# An antibody Fv against a bacterial SMI1/KNR4 family protein

The target is a bacterial protein of the SMI1/KNR4 family, or possibly one domain of it.

Target sequence: MKLLNAKELYDTFEYPESFQKVVELNLIDYDLWYLMSNEQVLTRIEGLKNRYPNRKLIPFARRDDSDDIACFEIGKADKVEIIHDFTGVGYEQRKEFETFWDWFKSAIDEMVEYNE

Starting Fv: VH: EVQLQESGPSLVKPSQTLSLTCSVTGDLITRDNWSWIRKFPGNKLEYMGYINFRGKAYYHPSLKSRISITRDTSKNQYYLQLNSVTTEDTATYYCASLSGDVWGAGTTVTVSS VL: DIVLTQSPATLSVTPGDSVSLSCRASQSVGDDLHWYQQKSHESPRLLIKYATSLMSGIPSRFSGSGSGTDFTLSINSVETEDFGMYFCQQDYFRKFTFGGGTKLEIK

Predicted starting complex, target first:
Amino acid sequence: MKLLNAKELYDTFEYPESFQKVVELNLIDYDLWYLMSNEQVLTRIEGLKNRYPNRKLIPFARRDDSDDIACFEIGKADKVEIIHDFTGVGYEQRKEFETFWDWFKSAIDEMVEYNE
Amino acid sequence: EVQLQESGPSLVKPSQTLSLTCSVTGDLITRDNWSWIRKFPGNKLEYMGYINFRGKAYYHPSLKSRISITRDTSKNQYYLQLNSVTTEDTATYYCASLSGDVWGAGTTVTVSS
Amino acid sequence: DIVLTQSPATLSVTPGDSVSLSCRASQSVGDDLHWYQQKSHESPRLLIKYATSLMSGIPSRFSGSGSGTDFTLSINSVETEDFGMYFCQQDYFRKFTFGGGTKLEIK
Repeated sequence: MKLLNAKELYDTFEYPESFQKVVELNLIDYDLWYLMSNEQVLTRIEGLKNRYPNRKLIPFARRDDSDDIACFEIGKADKVEIIHDFTGVGYEQRKEFETFWDWFKSAIDEMVEYNE
Repeated sequence: EVQLQESGPSLVKPSQTLSLTCSVTGDLITRDNWSWIRKFPGNKLEYMGYINFRGKAYYHPSLKSRISITRDTSKNQYYLQLNSVTTEDTATYYCASLSGDVWGAGTTVTVSS
Repeated sequence: DIVLTQSPATLSVTPGDSVSLSCRASQSVGDDLHWYQQKSHESPRLLIKYATSLMSGIPSRFSGSGSGTDFTLSINSVETEDFGMYFCQQDYFRKFTFGGGTKLEIK
């Protein structure tokens, strides 16, 4: 899996090193959460710009049991925001994680809980 | 604009297999997750299962032994098969996006001898 | 199985009344609880995702609250187009179930 060039998304964006490490190790499928392909990111980011025009979200993971996506946001380093896509403006953010590793641990914990 | 439409028989005999098709227009089925839901007489809804964007299906445990959800990406369709039906399977069957924001109109299937 | 119990089964009101519909889960579903409206001869319509998140295009008179096991759908000043069935649905870790429904009808 290869990451998109950050300038194709937003000029000021750079993928966190923690996320780049996970991609380098090919850790893509967490059973409930899945890292998005480049095609999926490009398609979803176009929709997010239209639905939430006051936000600069970079989607990177999605669930297969909901419309939830995990996003970085311009100016927020490696903080991860969980977005309920397709909700009304102001209702889209479910929760957030202070770092990518916090989100990653949570995604793995959910995978373990589901498969117990 | 995404649209879903169910098609298939309106009458199926007990012990036979119920086969339904959902035709999807306005989006590729490989980009989303897609559900089958049914509504029984008496206005009770049951979630039957879904097929995810990678083509893997997940089923309600009570149906797992007799249900199959598959897709054909070249036709942009996904399918429901329900084996060994009984009169208790009489319902209106809906296809829907998994998120629940887009639904077909539903198709009523009666299981009767 | 996660059982969702909706109450009341039927709620009779006059247009302009404000109402609350209850959904209780047999175990915690966090905020993985969603609300649908279904009018006669129509497909279900999604109103609220994740207990509180109003869907795009749904009037602001609809709101949702709760977490864990107790959830409420509120309609402030019911309008004539709001009469019909209301269902809660949960999808906690791929375990999709529906509540039995509440019928909202004109008094």

The site centers on an acidic loop, D64–D68. Around it lie D29, D31, L32 and Y34, the H84–R94 loop, and a helix bearing E110, E113 and Y114. Binder residues are marked HC (heavy chain) or LC (light chain) and numbered sequentially along each chain; unmarked residues belong to the target.

All structures are predicted, and each outcome reflects how a model rates the interface, with nothing measured. Each candidate is built on and compared with the parent, the best design so far.

## CDR-L3 and CDR-L2

LC R94V scores far below the parent. The arginine forms salt bridges with target D31 and D64, hydrogen-bonds to the D31 backbone and lies against L32, D65 and Y114. Valine keeps only the D65 and Y114 packing. HC R54 and HC K56 pick up salt bridges to the two aspartates, but apparently cannot replace a long cation reaching both.

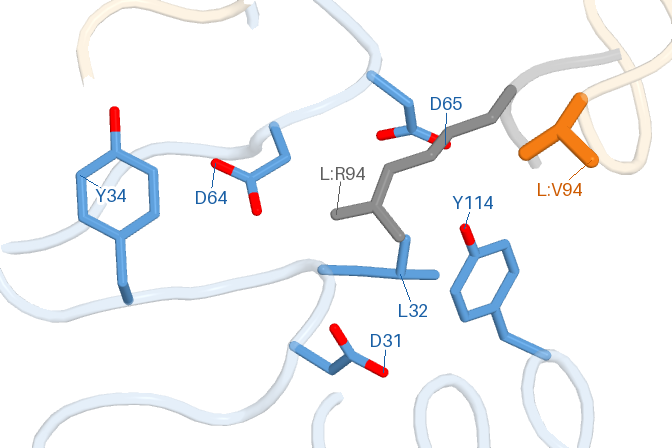
LC R94V with target D31, L32, Y34, D64, D65 and Y114; close-ups show the old side chain in gray, the new in orange and target residues in blue. Here and below, any dashes link polar atoms that lie close in one sampled model; the description keeps to bonds found in a majority of the models.

LC M55W comes out about level and is not kept. Methionine and tryptophan both rest against F86 and T87, so the larger ring seems to fit without finding new partners.

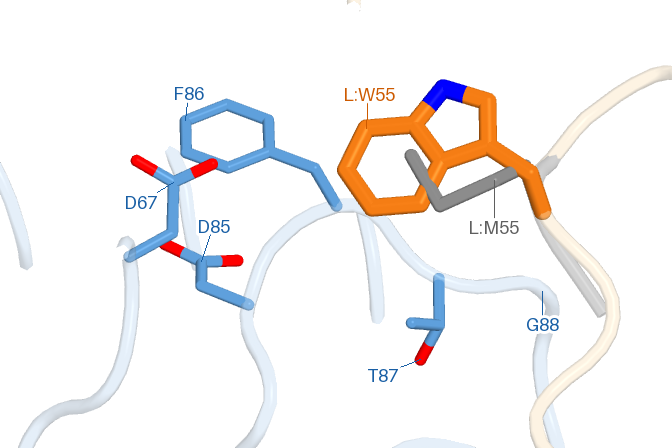
LC M55W with target D67, D85, F86, T87 and G88.

LC D31E + LC S53L + LC R94W falls far behind in the prediction. In the parent, LC D31 pairs with target R94, LC S53 hydrogen-bonds to the Y91 backbone, and LC R94 bridges two aspartates. The candidate has no reliable pose to inspect. Losing the arginine is a plausible cause, though the other substitutions may contribute.

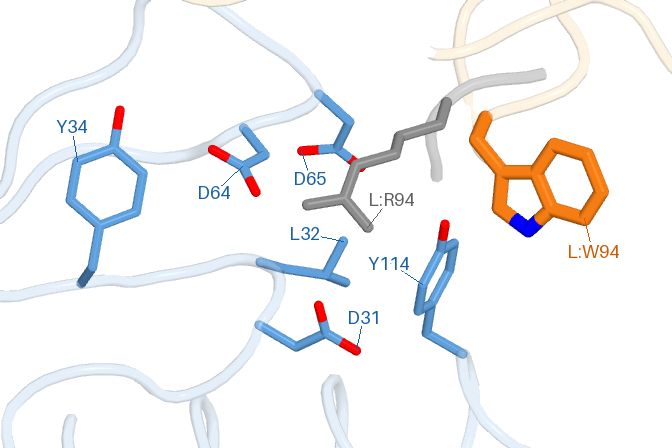
LC R94W with target D31, L32, Y34, D64, D65 and Y114.

## CDR-H2 and the light-chain loops

HC Y58K scores far below the parent. The CDR-H2 tyrosine only grazes the target, whereas lysine forms salt bridges with D31 and D64. These aspartates already pair with LC R94, which now loses its packing on D31, so a second cation may compete with it. Packing on S66 and E110 also disappears.

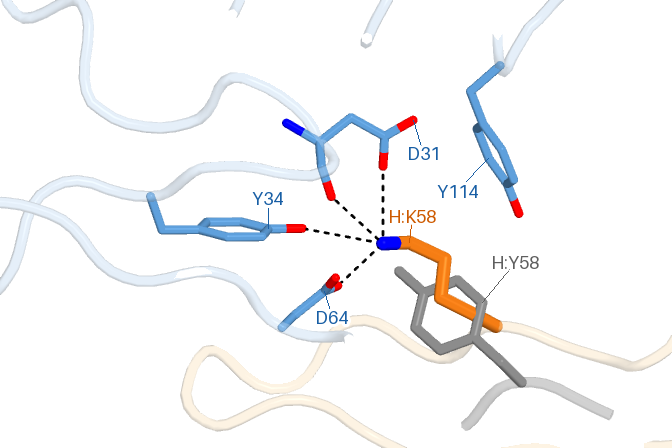
HC Y58K with target D31, Y34, D64 and Y114.

LC Y50R leaves the prediction essentially unchanged, and the tyrosine stays. Arginine preserves the S66 hydrogen bond and H84 packing, and turns the hydrogen bond with D68 into a salt bridge. It also brings positive charge close to target R94, and HC R31 loses its bridge to E39. Gains and losses may cancel.

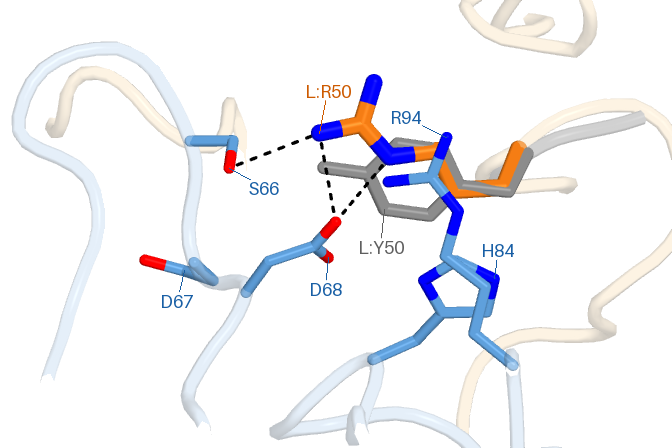
LC Y50R with target S66, D67, D68, H84 and R94.

With LC S53H + LC L54F + LC R94L, the design comes out far behind. Two rings replace small or aliphatic residues against the G88–Y91 stretch, and leucine removes the charge facing D31 and D64. The model cannot place this Fv confidently. The result fits a need for the arginine without isolating it.

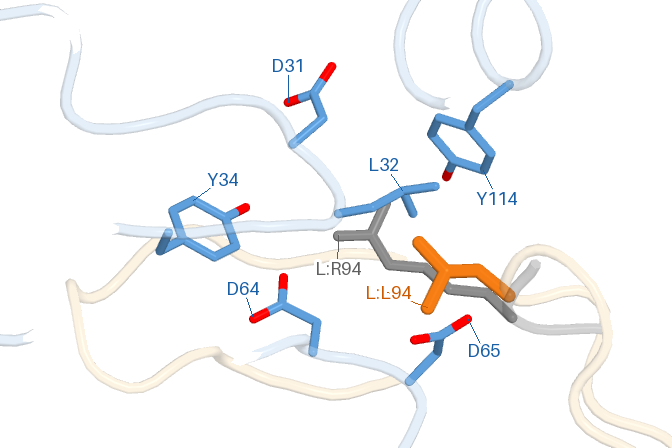
LC R94L with target D31, L32, Y34, D64, D65 and Y114.

## Around the acidic loop

HC L98H + LC L54F + LC D91H scores about the same as the parent and is not carried forward. LC H91 hydrogen-bonds to the backbone of D65, a residue the aspartate hardly reaches. However, HC H98 keeps only the D65 half of leucine's packing on D65 and S66, and LC F54 loses the backbone bond to G88 and the Y91 contact. The tie could conceal opposing effects.

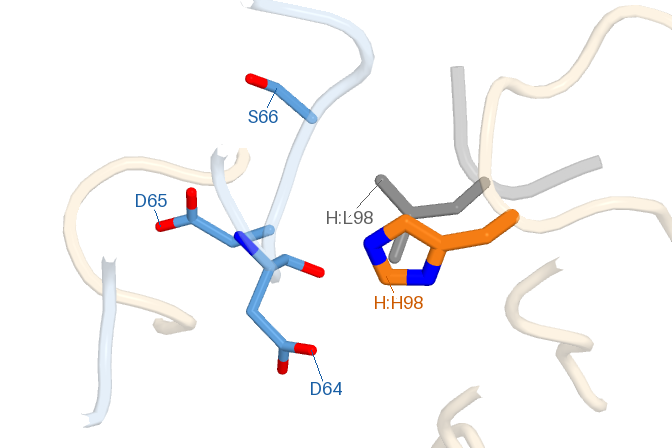
HC L98H with target D64, D65 and S66.

HC F53Y comes out behind in the prediction. Phenylalanine sits against Y34, R62 and D64. The added hydroxyl hydrogen-bonds to D29, but the ring leaves R62 and neighboring HC R54 leaves Y34. Packing seems to matter more here than the extra polar bond.

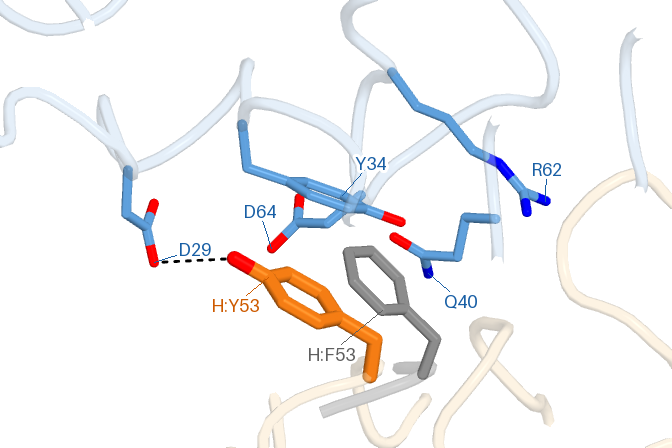
HC F53Y with target D29, Y34, Q40, R62 and D64.

HC L98V + HC D101T + LC F93L scores above the parent and replaces it. In CDR-H3, threonine removes a negative charge near D67, while valine retains packing on D65 but not S66. In CDR-L3, leucine keeps phenylalanine's contacts with E110, E113 and Y114 and gives up L32. HC Y50 also gains a hydrogen bond to D64. Reduced repulsion and a better fit against the helix are both plausible, but this candidate cannot separate them.

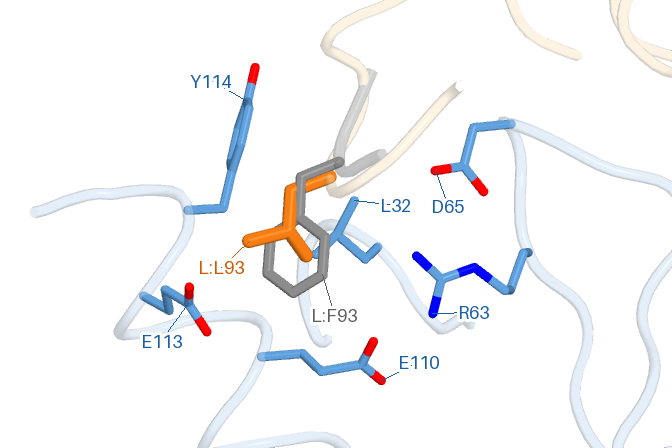
LC F93L with target L32, R63, D65, E110, E113 and Y114.

HC F53K + HC R54A + LC R94K lands far below the new parent, with no dependable pose. It removes the ring against Y34 and R62, the salt bridge to D29, and the arginine between D31 and D64. Lysine keeps that last charge but offers fewer hydrogen-bond donors. Whether it would suffice alone remains unknown.

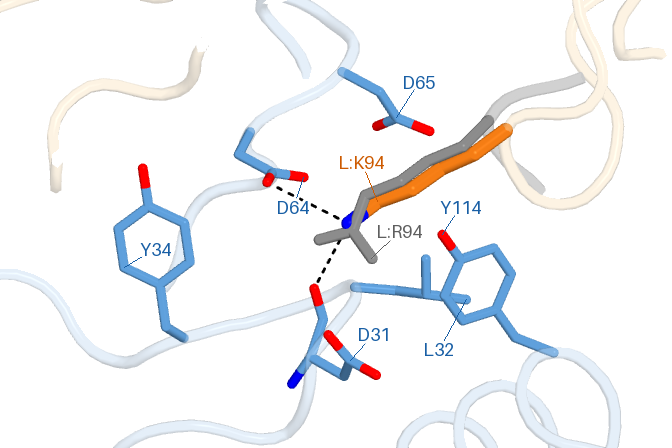
LC R94K with target D31, L32, Y34, D64, D65 and Y114.

## CDR-L3 and neighboring loops

LC D91N comes out ahead in the prediction and becomes the parent. The aspartate makes little contact with D65, while the similarly sized, neutral asparagine hydrogen-bonds to its backbone. Exchanging an acid for a donor probably suits this negative loop. Framework residue LC K49 also gains contacts with H84, D85 and T87, though a few packing contacts elsewhere are lost.

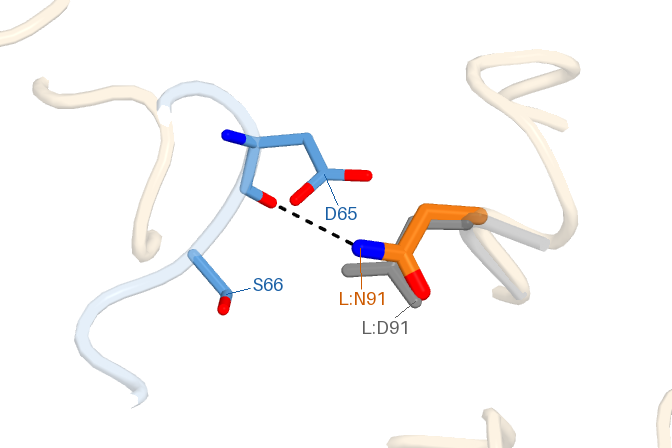
LC D91N with target D65 and S66.

Restoring phenylalanine with LC L93F scores below the parent. The ring regains L32 but loses Y114, and a new salt bridge from LC K49 to D67 does not rescue it. This single substitution supports leucine's part in the earlier gain, perhaps through a better fit against the helix.

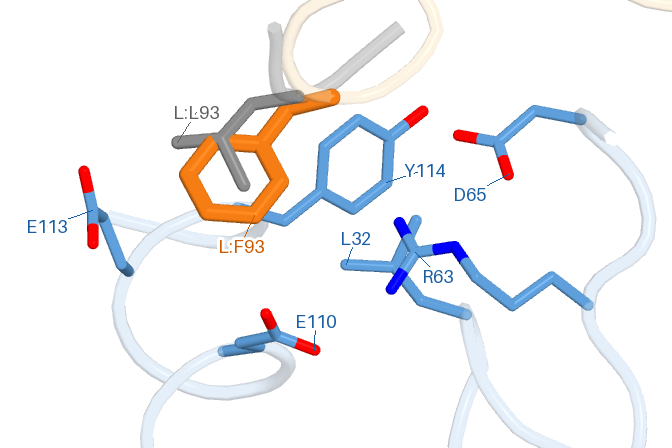
LC L93F with target L32, R63, D65, E110, E113 and Y114.

LC N91L + LC L93I + LC F96M also comes out behind. LC L91 cannot make the side-chain hydrogen bond to D65, LC I93 trades E110 for L32, and LC M96 touches D65 as phenylalanine does. HC F53 loses R62 and D64 as well. The missing hydrogen bond is one likely cost among several.

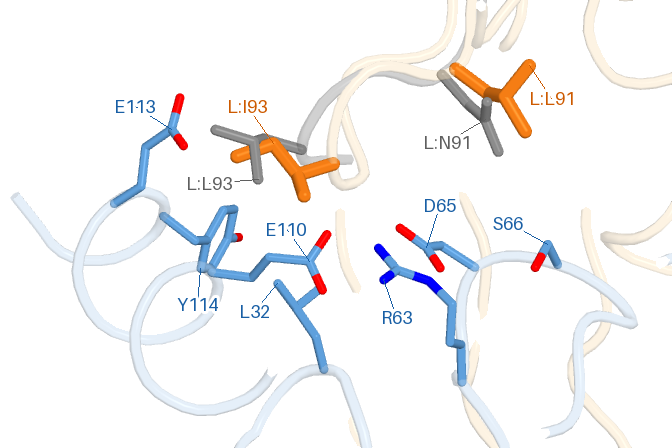
LC L93I and LC N91L with target L32, R63, D65, S66, E110, E113 and Y114.

HC N33E + LC T52Q + LC L54Q scores far below the parent. In CDR-H1, glutamate gains bonds to Y34 and R62, but loses asparagine's hydrogen bond to the D64 backbone and puts an acid against that aspartate. LC Q52 drops threonine's hydrogen bond to target R94, while LC Q54 preserves the G88 and Y91 contacts. HC F53 again leaves R62 and D64. Disruption around D64 is a reasonable, unisolated explanation.

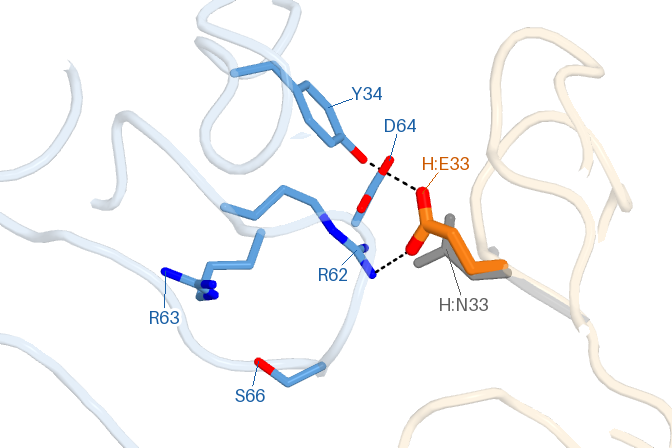
HC N33E with target Y34, R62, R63, D64 and S66.

HC Y50K + LC L93V + LC R94T ends up far behind in the prediction. HC K50 forms a salt bridge with D64, where tyrosine packs and hydrogen-bonds. LC V93 has no stable contact with the helix, and LC T94 touches only D65 and Y114, losing both salt bridges. The lysine apparently cannot make up for the weakened CDR-L3 contacts.

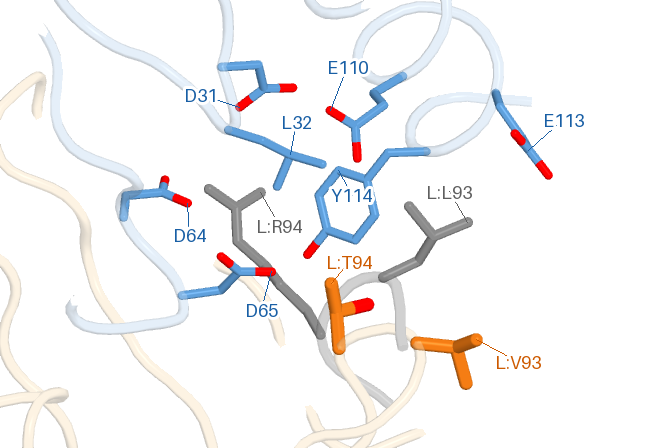
LC R94T and LC L93V with target D31, L32, D64, D65, E110, E113 and Y114.

## The resulting interface

The best design carries HC L98V + HC D101T + LC D91N + LC F93L. It scores far above the starting Fv and has a confidently predicted interface.

Best design: VH: EVQLQESGPSLVKPSQTLSLTCSVTGDLITRDNWSWIRKFPGNKLEYMGYINFRGKAYYHPSLKSRISITRDTSKNQYYLQLNSVTTEDTATYYCASVSGTVWGAGTTVTVSS VL: DIVLTQSPATLSVTPGDSVSLSCRASQSVGDDLHWYQQKSHESPRLLIKYATSLMSGIPSRFSGSGSGTDFTLSINSVETEDFGMYFCQQNYLRKFTFGGGTKLEIK

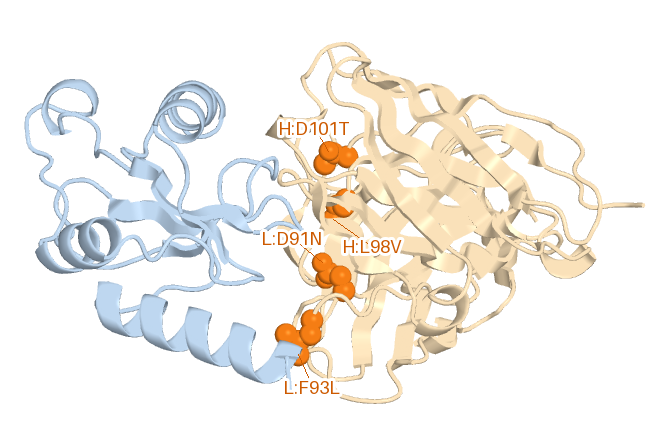
The final complex, with the target pale blue, the binder pale orange and side chains that differ from the start as orange spheres.

## What the target wants

The predictions favor arginine at LC 94, bridging target D31 and D64. Every candidate replacing it scores far lower, although only valine is tested alone. Nearby, they favor a small neutral hydrogen-bond donor at LC 91 for the D65 backbone, and leucine at LC 93 against E110, E113 and Y114.

On the heavy-chain side, HC F53 supplies a plain aromatic ring against Y34 and R62, while HC N33, HC Y50 and HC N52 surround D64 with neutral hydrogen bonds. HC V98 and HC T101 are supported only in combination. CDR-L2 appears more tolerant, accepting arginine at LC 50 or tryptophan at LC 55 without benefit.

The predictions argue against acids facing the D64–D68 loop, a lysine at HC 58 sharing the partners of LC R94, and new polar bonds that come at the expense of existing packing.